# Design review: a nanobody against a LytR/AlgR family response regulator from Fulvivirga

Target, possibly one domain of the full protein: MSENFETTFIKSGTEIIRINFADILYLEGMKDYVRFHLNDNKHIAYYTLKSLIEKLPDDFMRVHQSYIVNINKIEKIKDYHIYIKDKVIPISKSYRDCLKGRVSKHFL

Starting nanobody (VHH): QVQLVESGGGLVQAGGSLRLSCAASGYTFSETAMGWYRQAPGKERELVAGIILYNDSIYYADSVKGRFTISRDNAKNTVYLQMNSLKPEDTAVYYCAALDFENDAKEYWGQGTQVTVSS

Predicted structure:
């Protein structure tokens, strides 16, 4: 499992903020907004999950209409729910097989 | 109780201007976005311009950039949309909306105001 050292810029308020892809835990879609959840920080910006998934590294996967997760940050998967720190993210039925295939490459 | 009241719509000739106002009452939020959506006949409602109040992040749809300006007056709890160089394609019902990001992005909507741009 490799860490992604690539960075990107996002617009947040009057600032353009550099973020490291490896620092992103998951993305949360809220209508016309996306909340970027990092280890100790959050940023809300004008994006859609659809537009972001096309630009994100392969380590990111959409698992729900409202969520993209960083596969490298998943701590547990149980009962079709993904656990990342204190967040529990449901896996929509249509994404279950794809996610299972992706995660299977990381088994001991 | 949160209420949003729009005003300023109407009929205007192409190339003209209108200013929409949205007065918010009943609550102030620490993480709130306010903005203007529009819905033309046969089309989905789309975000036209928005502002994230706590950091002043501003959004414009590509179709209105350079012609529309969103602004706010915190003392009046009001958001404005200045619409210049109006085109017939801008004809739609315009809705003021507020999103409370601290309350699971709870949405609040005004009743809408008609903007009609004649050629």
């Amino acid at each position: 499992m490799s860490e992604n050292f690539e960075t990107t810029f996002i617009k947040s308020g009057t600032e353009i903020i550099r973020i490291n892809f490896a620092d992103i835990l998951y993305l949360e879609g809220m209508k016309d907004y996306v909340r970027f959840h990092l280890n100790d920080n959050k940023h809300i910006a004008y994006y859609t999950l659809k537009s972001l998934i096309e630009k994100l590294p392969d380590d990111f996967m959409r698992v729900h209409q409202s969520y993209i997760v960083n596969i490298n940050k998943i701590e547990k998967i149980k009962d079709y729910h993904i656990y990342i720190k204190d967040k529990v993210i449901p896996i929509s039925k249509s994404y279950r097989d794809c996610l299972k295939g992706r995660v299977s490459k990381h088994f001991l | 109780q949160v209420q949003l009241v729009e005003s300023g719509g109407g009929l205007v000739q192409a190339g003209g201007s209108l200013r929409l106002s949205c007065a918010a009452s009943g609550y102030t939020f620490s993480e709130t976005a306010m903005g203007w959506y529009r819905q033309a006949p046969g089309k989905e409602r789309e975000l036209v311009a928005g502002i994230i109040l706590y950091n002043d992040s501003i959004y414009y749809a590509d179709s209105v950039k350079g012609r529309f300006t969103i602004s706010r007056d915190n003392a009046k709890n009001t958001v404005y949309l200045q619409m210049n160089s109006l085109k017939p394609e801008d004809t739609a019902v315009y809705y003021c909306a507020a999103l409370d990001f601290e309350n699971d992005a709870k949405e609040y909507w005004g009743q809408g105001t008609q903007v009609t741009v004649s050629s």

Residues are numbered sequentially along each chain as shown, not by an antibody scheme.

The site on the target combined strand residues (Lys11, Ser12, Glu28 to Met30, Tyr33 to Arg35, Lys42 to Tyr46 and Tyr67) with loop residues (Gly13, Lys31, Asp32 and Ser66). It offered a greasy, aromatic centre in Met30, Tyr33 and Ile44, flanked by the positive charges of Lys31, Arg35 and Lys42.

In the starting model, the binder's CDR3 residues Leu99 and Phe101 lay over that centre, and Ile52 of CDR2 joined them. Ser57 of CDR2 met Gly13 of the target, while Tyr37 and Leu47 of the framework covered Asp32.

Every structure and every binding outcome below was computed by a structure prediction model; none was measured. Each mutant was compared with the current lead, the best design up to that point.

## 1. Phe29→Ser + Asp56→Gly

Phe29→Ser + Asp56→Gly appeared to improve predicted binding to the target by a wide margin, and the mutant became the current lead. Phe29, in CDR1, had made no lasting target contact, and Asp56, in CDR2, had only grazed Gly13. Neither new residue held the target either. Instead the pose moved: binder Glu31 and Tyr54 came to rest against Ile44, and the Tyr54 side chain hydrogen-bonded to the backbone of Ile44. Backbone hydrogen bonds from Gly50 and Ile51 to Tyr46 were lost. Any benefit was therefore probably indirect, and the two replacements cannot be separated.

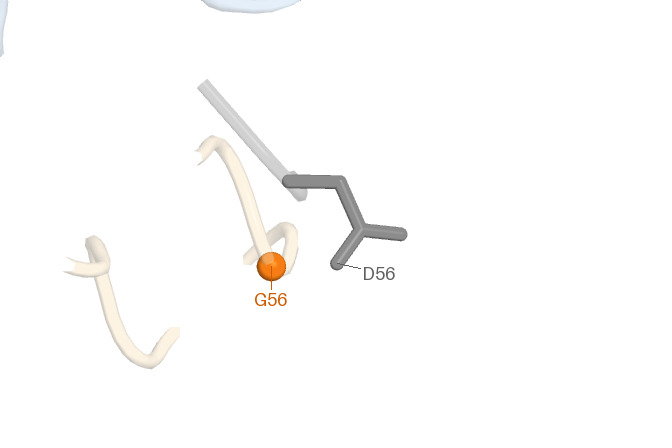
Close-up of Asp56→Gly, with the old side chain in gray and the new residue in orange; no target residue, which would be blue, is near enough to be drawn. Only one of the repeated predictions is pictured each time, with dashes for its possible hydrogen bonds; the description keeps to bonds found in a majority of the models.

## 2. Glu31→Trp + Glu107→Tyr

Carrying Glu31→Trp + Glu107→Tyr, the binder was predicted to be severely impaired in binding relative to the current lead, which was retained. In the lead, Glu31 of CDR1 formed a salt bridge with Arg35 and packed on Ile44; Glu107 of CDR3 formed one with Lys31 and also touched Met30. The mutant gave no reliable pose, so its new contacts cannot be read. A likely factor is that both replacements removed a negative charge facing a positive target residue.

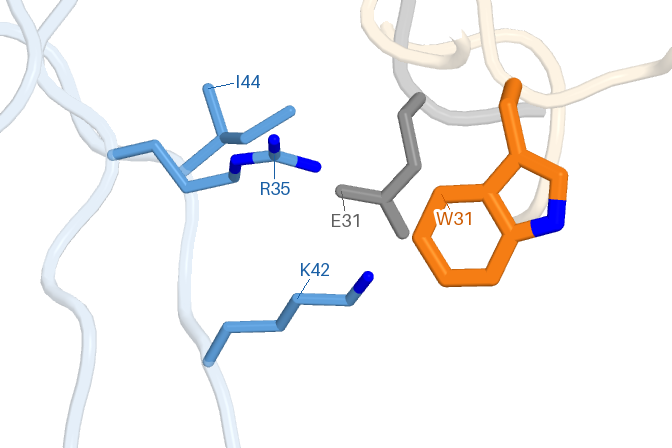
Close-up of Glu31→Trp, laid onto the earlier design's pose, with target residues Arg35, Lys42 and Ile44.

## 3. Glu31→Ser + Ala105→Gly

Predicted affinity for the target following Glu31→Ser + Ala105→Gly, with the current lead as reference, decreased sharply, and the lead stayed in place. Ser31 reached nothing on the target, where Glu31 had held Arg35 and Ile44. Gly105, in CDR3, kept only a faint touch on Met30, which Ala105 had packed against. The pose also shifted, restoring the Gly50 and Ile51 backbone hydrogen bonds to Tyr46 but costing Tyr59 its hold on Gly13. Serine carries no charge to pair with Arg35, which probably contributed.

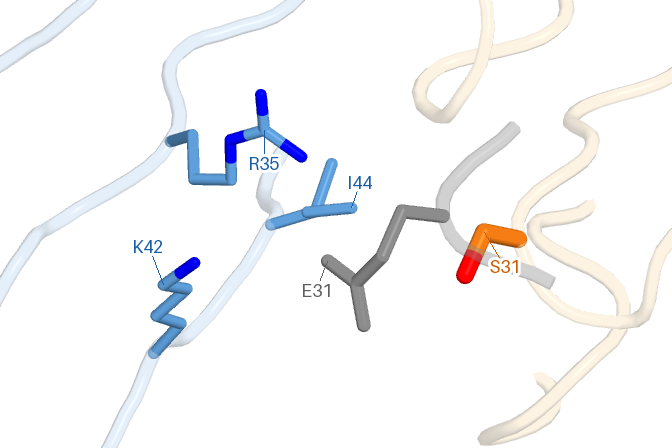
Close-up of Glu31→Ser, with target residues Arg35, Lys42 and Ile44.

## 4. Ser57→Asn + Ala105→Leu

In our computational screen, Ser57→Asn + Ala105→Leu was predicted to strengthen binding clearly, and the mutant became the current lead. Ser57, in CDR2, had only brushed Ser12 and Gly13; Asn57 hydrogen-bonded to Ser12 and packed on Gly13. At position 105, alanine had covered Met30 alone, while leucine covered Glu28, Met30 and Tyr67. The larger side chains plausibly helped by reaching more of the target, although the pair was not split.

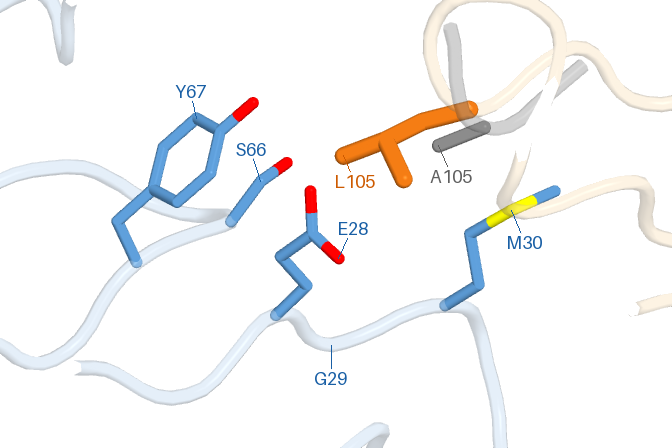
Close-up of Ala105→Leu, with target residues Glu28, Gly29, Met30, Ser66 and Tyr67.

## 5. Asn55→Asp + Glu102→Asp

Basically, Asn55→Asp + Glu102→Asp pushed predicted binding upward, a clear gain, and the mutant became the current lead. Asn55, in CDR2, had no steady partner; Asp55 came only loosely near Ser12 and His43. In CDR3, Glu102 had bridged both Arg35 and Lys42, whereas the shorter Asp102 kept Arg35 alone. Glu31 also left Ile44, and Glu107 left Met30. With more contacts lost than gained, the contacts do not explain the improvement.

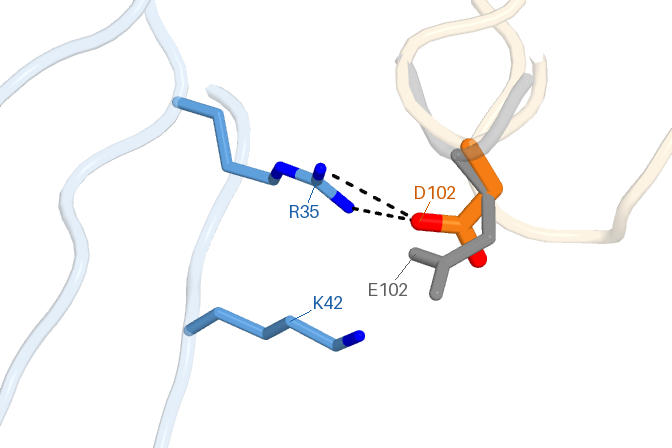
Close-up of Glu102→Asp, with target residues Arg35 and Lys42.

## 6. Tyr54→Arg + Asp102→Trp

In comparison to the current lead, the binder carrying Tyr54→Arg + Asp102→Trp showed a large predicted loss of affinity for the target, and was dropped. Tyr54 of CDR2 had packed on Ile44 and hydrogen-bonded to its backbone, while Asp102 had formed the salt bridge with Arg35. No dependable pose emerged for the mutant. Tryptophan has no negative charge to offer Arg35, one probable weakness, but the share of each replacement is unknown.

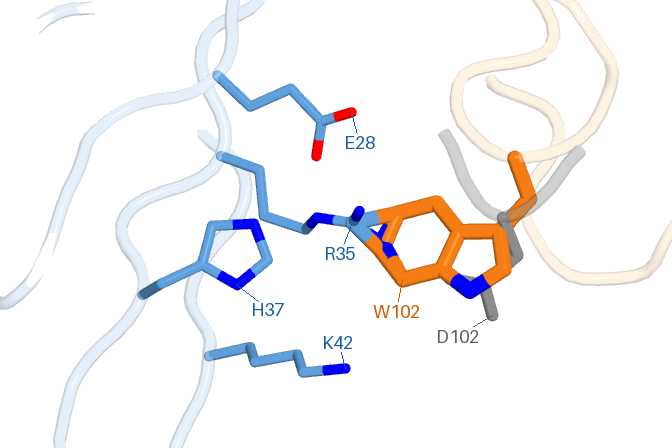
Close-up of Asp102→Trp, with target residues Glu28, Arg35, His37 and Lys42.

## 7. Ile52→Phe + Leu105→Ile

Ile52→Phe + Leu105→Ile appeared to impair predicted binding to the target severely, so the current lead was kept. Ile52, in CDR2, had packed on Tyr33 and Ile44, and Leu105 on Glu28 and Met30. The model could not place the mutant with confidence. Both replacements were hydrophobic, which suggests that greasiness alone was not enough and that side-chain size or shape mattered at one or both positions.

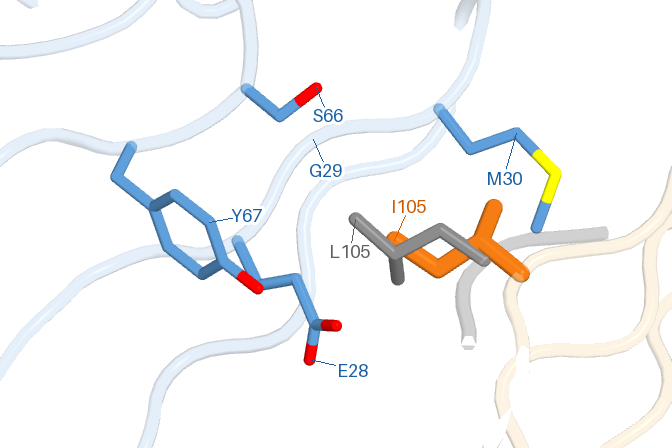
Close-up of Leu105→Ile, with target residues Glu28, Gly29, Met30, Ser66 and Tyr67.

## 8. Asn57→Glu + Leu99→Ile

Carrying Asn57→Glu + Leu99→Ile, the binder was predicted to be clearly impaired in binding relative to the current lead, which remained. Glu57 still packed on Gly13 and its side chain hydrogen-bonded to the backbone of Thr14, but it gave up Ser12 and sat near the like-charged Glu15. Ile99, in CDR3, kept leucine's contacts with Met30, Lys31 and Tyr33. Elsewhere, Phe101 lost Met30 and Glu107 no longer packed on Lys31. Repulsion between Glu57 and Glu15 is a reasonable partial explanation.

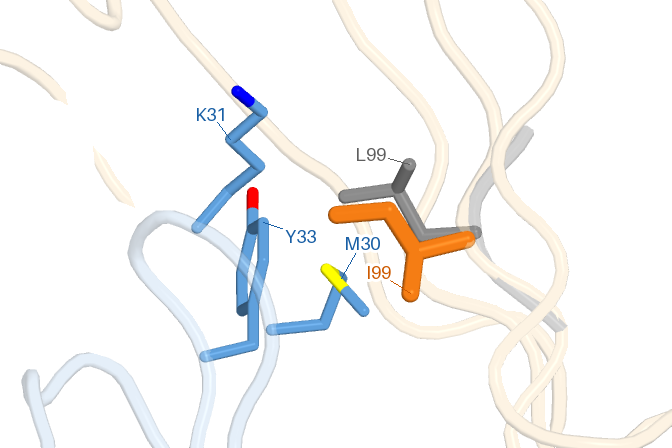
Close-up of Leu99→Ile, with target residues Met30, Lys31 and Tyr33.

## 9. Asn57→Ser + Leu105→Ala

Predicted affinity for the target following Asn57→Ser + Leu105→Ala, with the current lead as reference, decreased clearly, and the lead stood. This pair restored the starting residues at both positions. Ser57 only skimmed Ser12 and Gly13, without asparagine's hydrogen bond, and Ala105 held Met30 but not Glu28. Glu107 did regain Met30. The smaller side chains probably reached too little of the target, in line with the earlier gain when the same two positions were enlarged together.

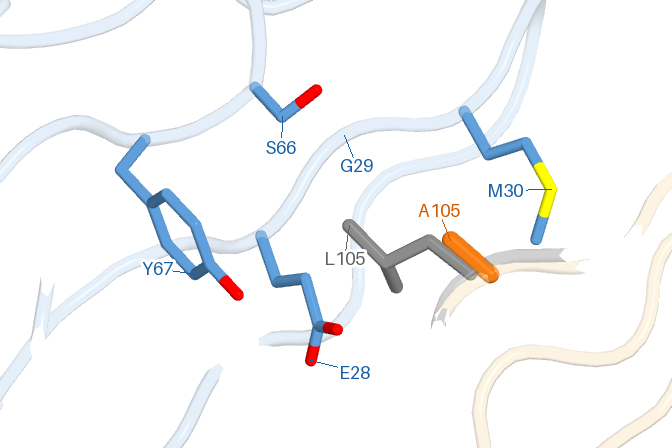
Close-up of Leu105→Ala, with target residues Glu28, Gly29, Met30, Ser66 and Tyr67.

## 10. Tyr54→Phe + Asp102→Gly

In our computational screen, Tyr54→Phe + Asp102→Gly was predicted to weaken binding clearly, and the current lead was unchanged. Phe54 lost both the packing on Ile44 and the hydrogen bond to its backbone; Gly102 barely met Arg35. Glu107 exchanged Lys31 for Met30 in its packing. Phenylalanine lacks tyrosine's hydroxyl and glycine lacks aspartate's charge, so each replacement removed a polar interaction that may have mattered.

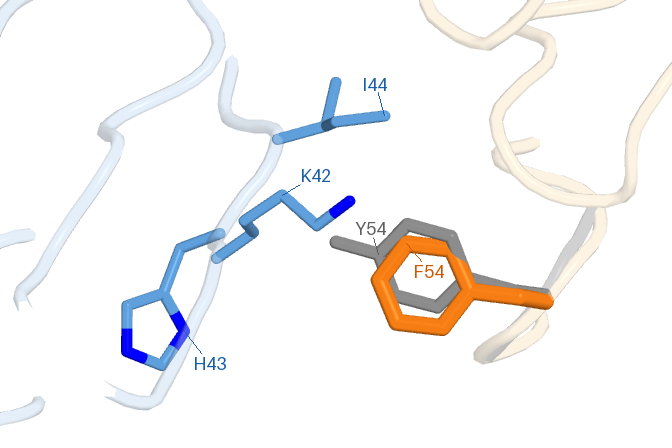
Close-up of Tyr54→Phe, with target residues Lys42, His43 and Ile44.

## 11. Leu99→Ile + Leu105→Gly

Basically, Leu99→Ile + Leu105→Gly pushed predicted binding sharply downward, and the mutant was not carried forward. Ile99 retained only Lys31, losing Met30 and Tyr33, and Gly105 gave just a weak touch on Met30. Tyr54 also came away from Ile44, although Asn57 gained contact with Ser12. Glycine has no side chain to cover Glu28 and Met30, a probable part of the loss.

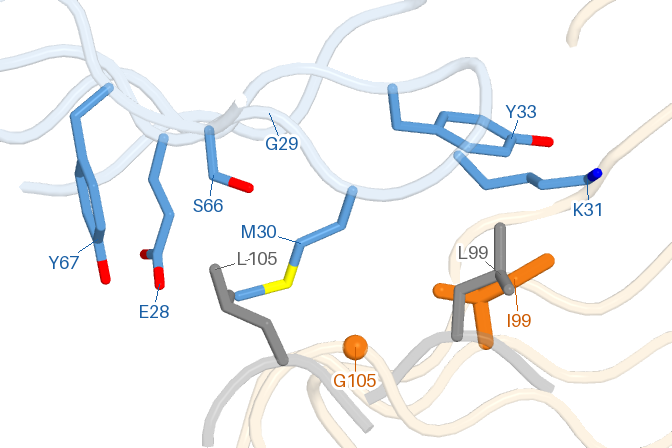
Close-up of Leu99→Ile and Leu105→Gly, with target residues Glu28, Gly29, Met30, Lys31, Tyr33, Ser66 and Tyr67.

## 12. Leu99→Ile + Leu105→Ala

In comparison to the current lead, the binder carrying Leu99→Ile + Leu105→Ala showed a large predicted loss of affinity for the target, leaving the lead in place. The lead's Leu99 lay on Met30, Lys31 and Tyr33, beside Leu105 on Glu28 and Met30. The mutant had no trustworthy pose. Each replacement had appeared before with a different partner and a placeable pose, so trimming or reshaping both leucines together may have been especially costly.

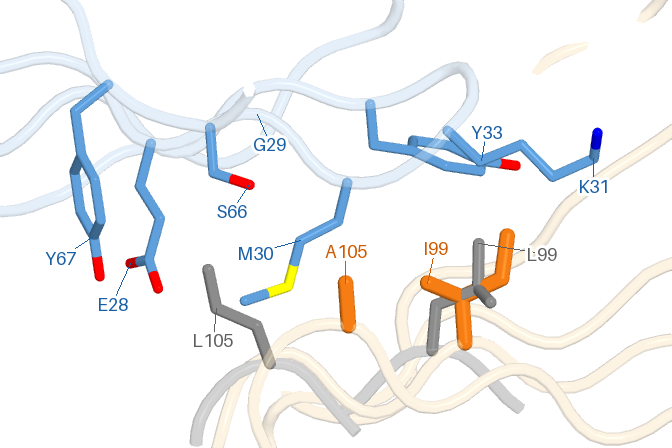
Close-up of Leu99→Ile and Leu105→Ala, with target residues Glu28, Gly29, Met30, Lys31, Tyr33, Ser66 and Tyr67.

## 13. Ile51→Val + Asp102→Arg

Ile51→Val + Asp102→Arg appeared to impair predicted binding to the target severely, and the current lead was retained. Val51, in CDR2, kept the same marginal touch on Tyr33 as isoleucine. Arg102 held nothing, where Asp102 had bridged Arg35. Glu31 gained a salt bridge with Lys42, but Leu99 lost Met30 and Phe101 lost Glu28. Placing a positive charge opposite Arg35 was probably unfavourable.

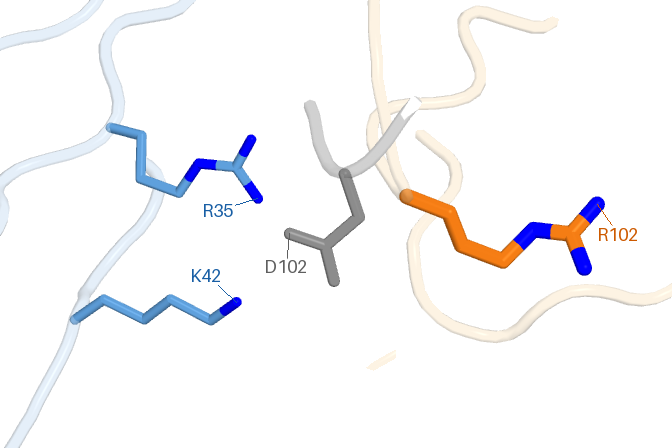
Close-up of Asp102→Arg, with target residues Arg35 and Lys42.

## 14. Glu31→Pro + Phe101→Ile

Carrying Glu31→Pro + Phe101→Ile, the binder was predicted to be severely impaired in binding relative to the current lead, which was kept. Phe101, in CDR3, had the broadest contact of any binder residue: it packed on Glu28, Gly29, Met30, Tyr33, Val34, Arg35 and Ile44, and its backbone hydrogen-bonded to Arg35. Glu31 held Arg35 by a salt bridge. The mutant's pose was too uncertain to interpret. Isoleucine is smaller and lacks an aromatic ring, while proline lacks the charge; either could have contributed.

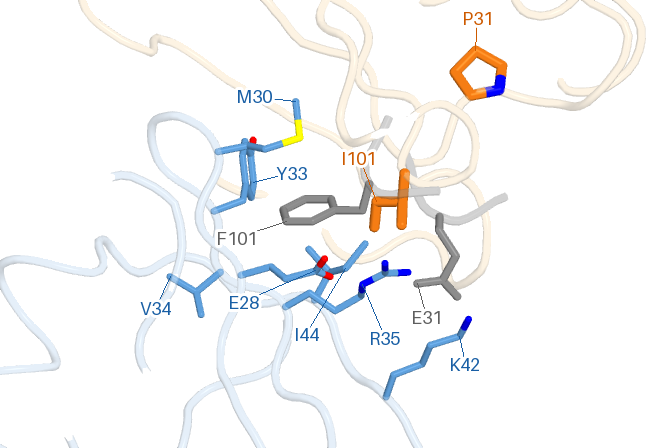
Close-up of Glu31→Pro and Phe101→Ile, laid onto the earlier design's pose, with target residues Glu28, Met30, Tyr33, Val34, Arg35, Lys42 and Ile44.

## 15. Gly50→Glu + Phe101→Tyr

Predicted affinity for the target following Gly50→Glu + Phe101→Tyr, with the current lead as reference, decreased sharply, and the lead held. Gly50, in CDR2, had made only slight contact with Tyr33, while Phe101 filled the centre of the site. Again no pose could be trusted. Tyrosine keeps the ring but adds a polar hydroxyl, and glutamate brings bulk and charge where there had been none; either change could have been disruptive.

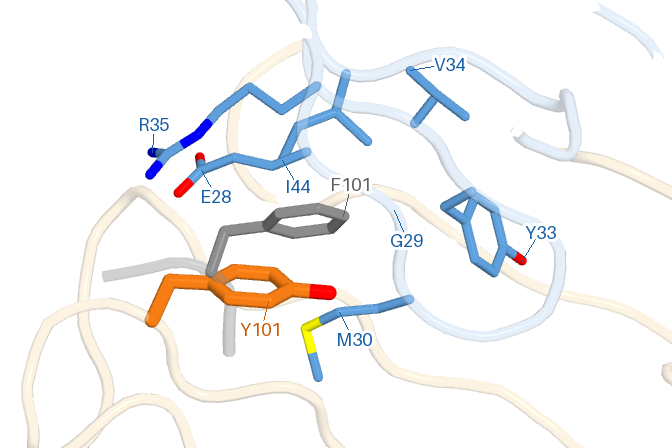
Close-up of Phe101→Tyr, laid onto the earlier design's pose, with target residues Glu28, Gly29, Met30, Tyr33, Val34, Arg35 and Ile44.

## 16. Asn57→Tyr + Leu99→Ile

In our computational screen, Asn57→Tyr + Leu99→Ile was predicted to weaken binding severely, and the current lead was not replaced. Tyr57 packed on Gly13 and Thr14 but lost the hydrogen bond to Ser12. Ile99 again matched leucine's contacts. Phe101 lost Met30 and Glu107 lost its packing on Lys31, as in the earlier mutant pairing Leu99→Ile with Asn57→Glu. Tyrosine's bulk may have suited this edge poorly, but the contacts do not account for so large a drop.

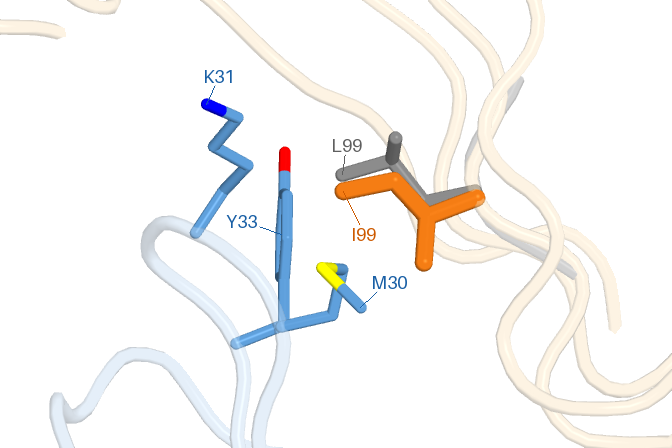
Close-up of Leu99→Ile, with target residues Met30, Lys31 and Tyr33.

## The final design

The overall best was the mutant from section 5, predicted to bind far better than the start. It combined Phe29→Ser, Asn55→Asp, Asp56→Gly, Ser57→Asn, Glu102→Asp and Ala105→Leu.

Final design: QVQLVESGGGLVQAGGSLRLSCAASGYTSSETAMGWYRQAPGKERELVAGIILYDGNIYYADSVKGRFTISRDNAKNTVYLQMNSLKPEDTAVYYCAALDFDNDLKEYWGQGTQVTVSS

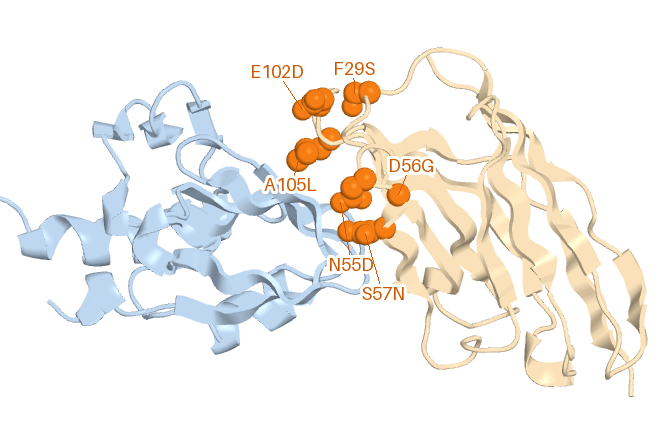
The whole final complex, with the target in pale blue, the binder in pale orange and the side chains that differ from the start as orange spheres.

## What this target wants from a binder

The predictions favored a hydrophobic core ringed by negative charge. Phe101 was its centre, and neither isoleucine nor tyrosine was tolerated there in the pairs tried. Leucine was favored at 105: alanine, glycine and isoleucine all appeared in weaker mutants. Leu99 and Ile52 also looked worth keeping, though isoleucine at 99 sometimes preserved every contact, and its own effect was never isolated.

Around that core, acids suited the target's lysines and arginine. Glu31 and Asp102 faced Arg35, and Glu107 faced Lys31; every mutant that removed one of these charges was predicted to be worse. At 102, glutamate also worked, but arginine, tryptophan and glycine did not.

On the CDR2 edge, the predictions favored asparagine at 57, over serine, glutamate and tyrosine, and tyrosine at 54, whose hydroxyl and ring both met Ile44. The benefits seen with changes at 29, 55 and 56 had no clear contact-based explanation. Because all these replacements were tested in pairs, each preference remains provisional. The patterns to avoid are losing acids opposite Arg35 and Lys31, adding positive charge near Arg35, and shrinking the side chains that cover Met30.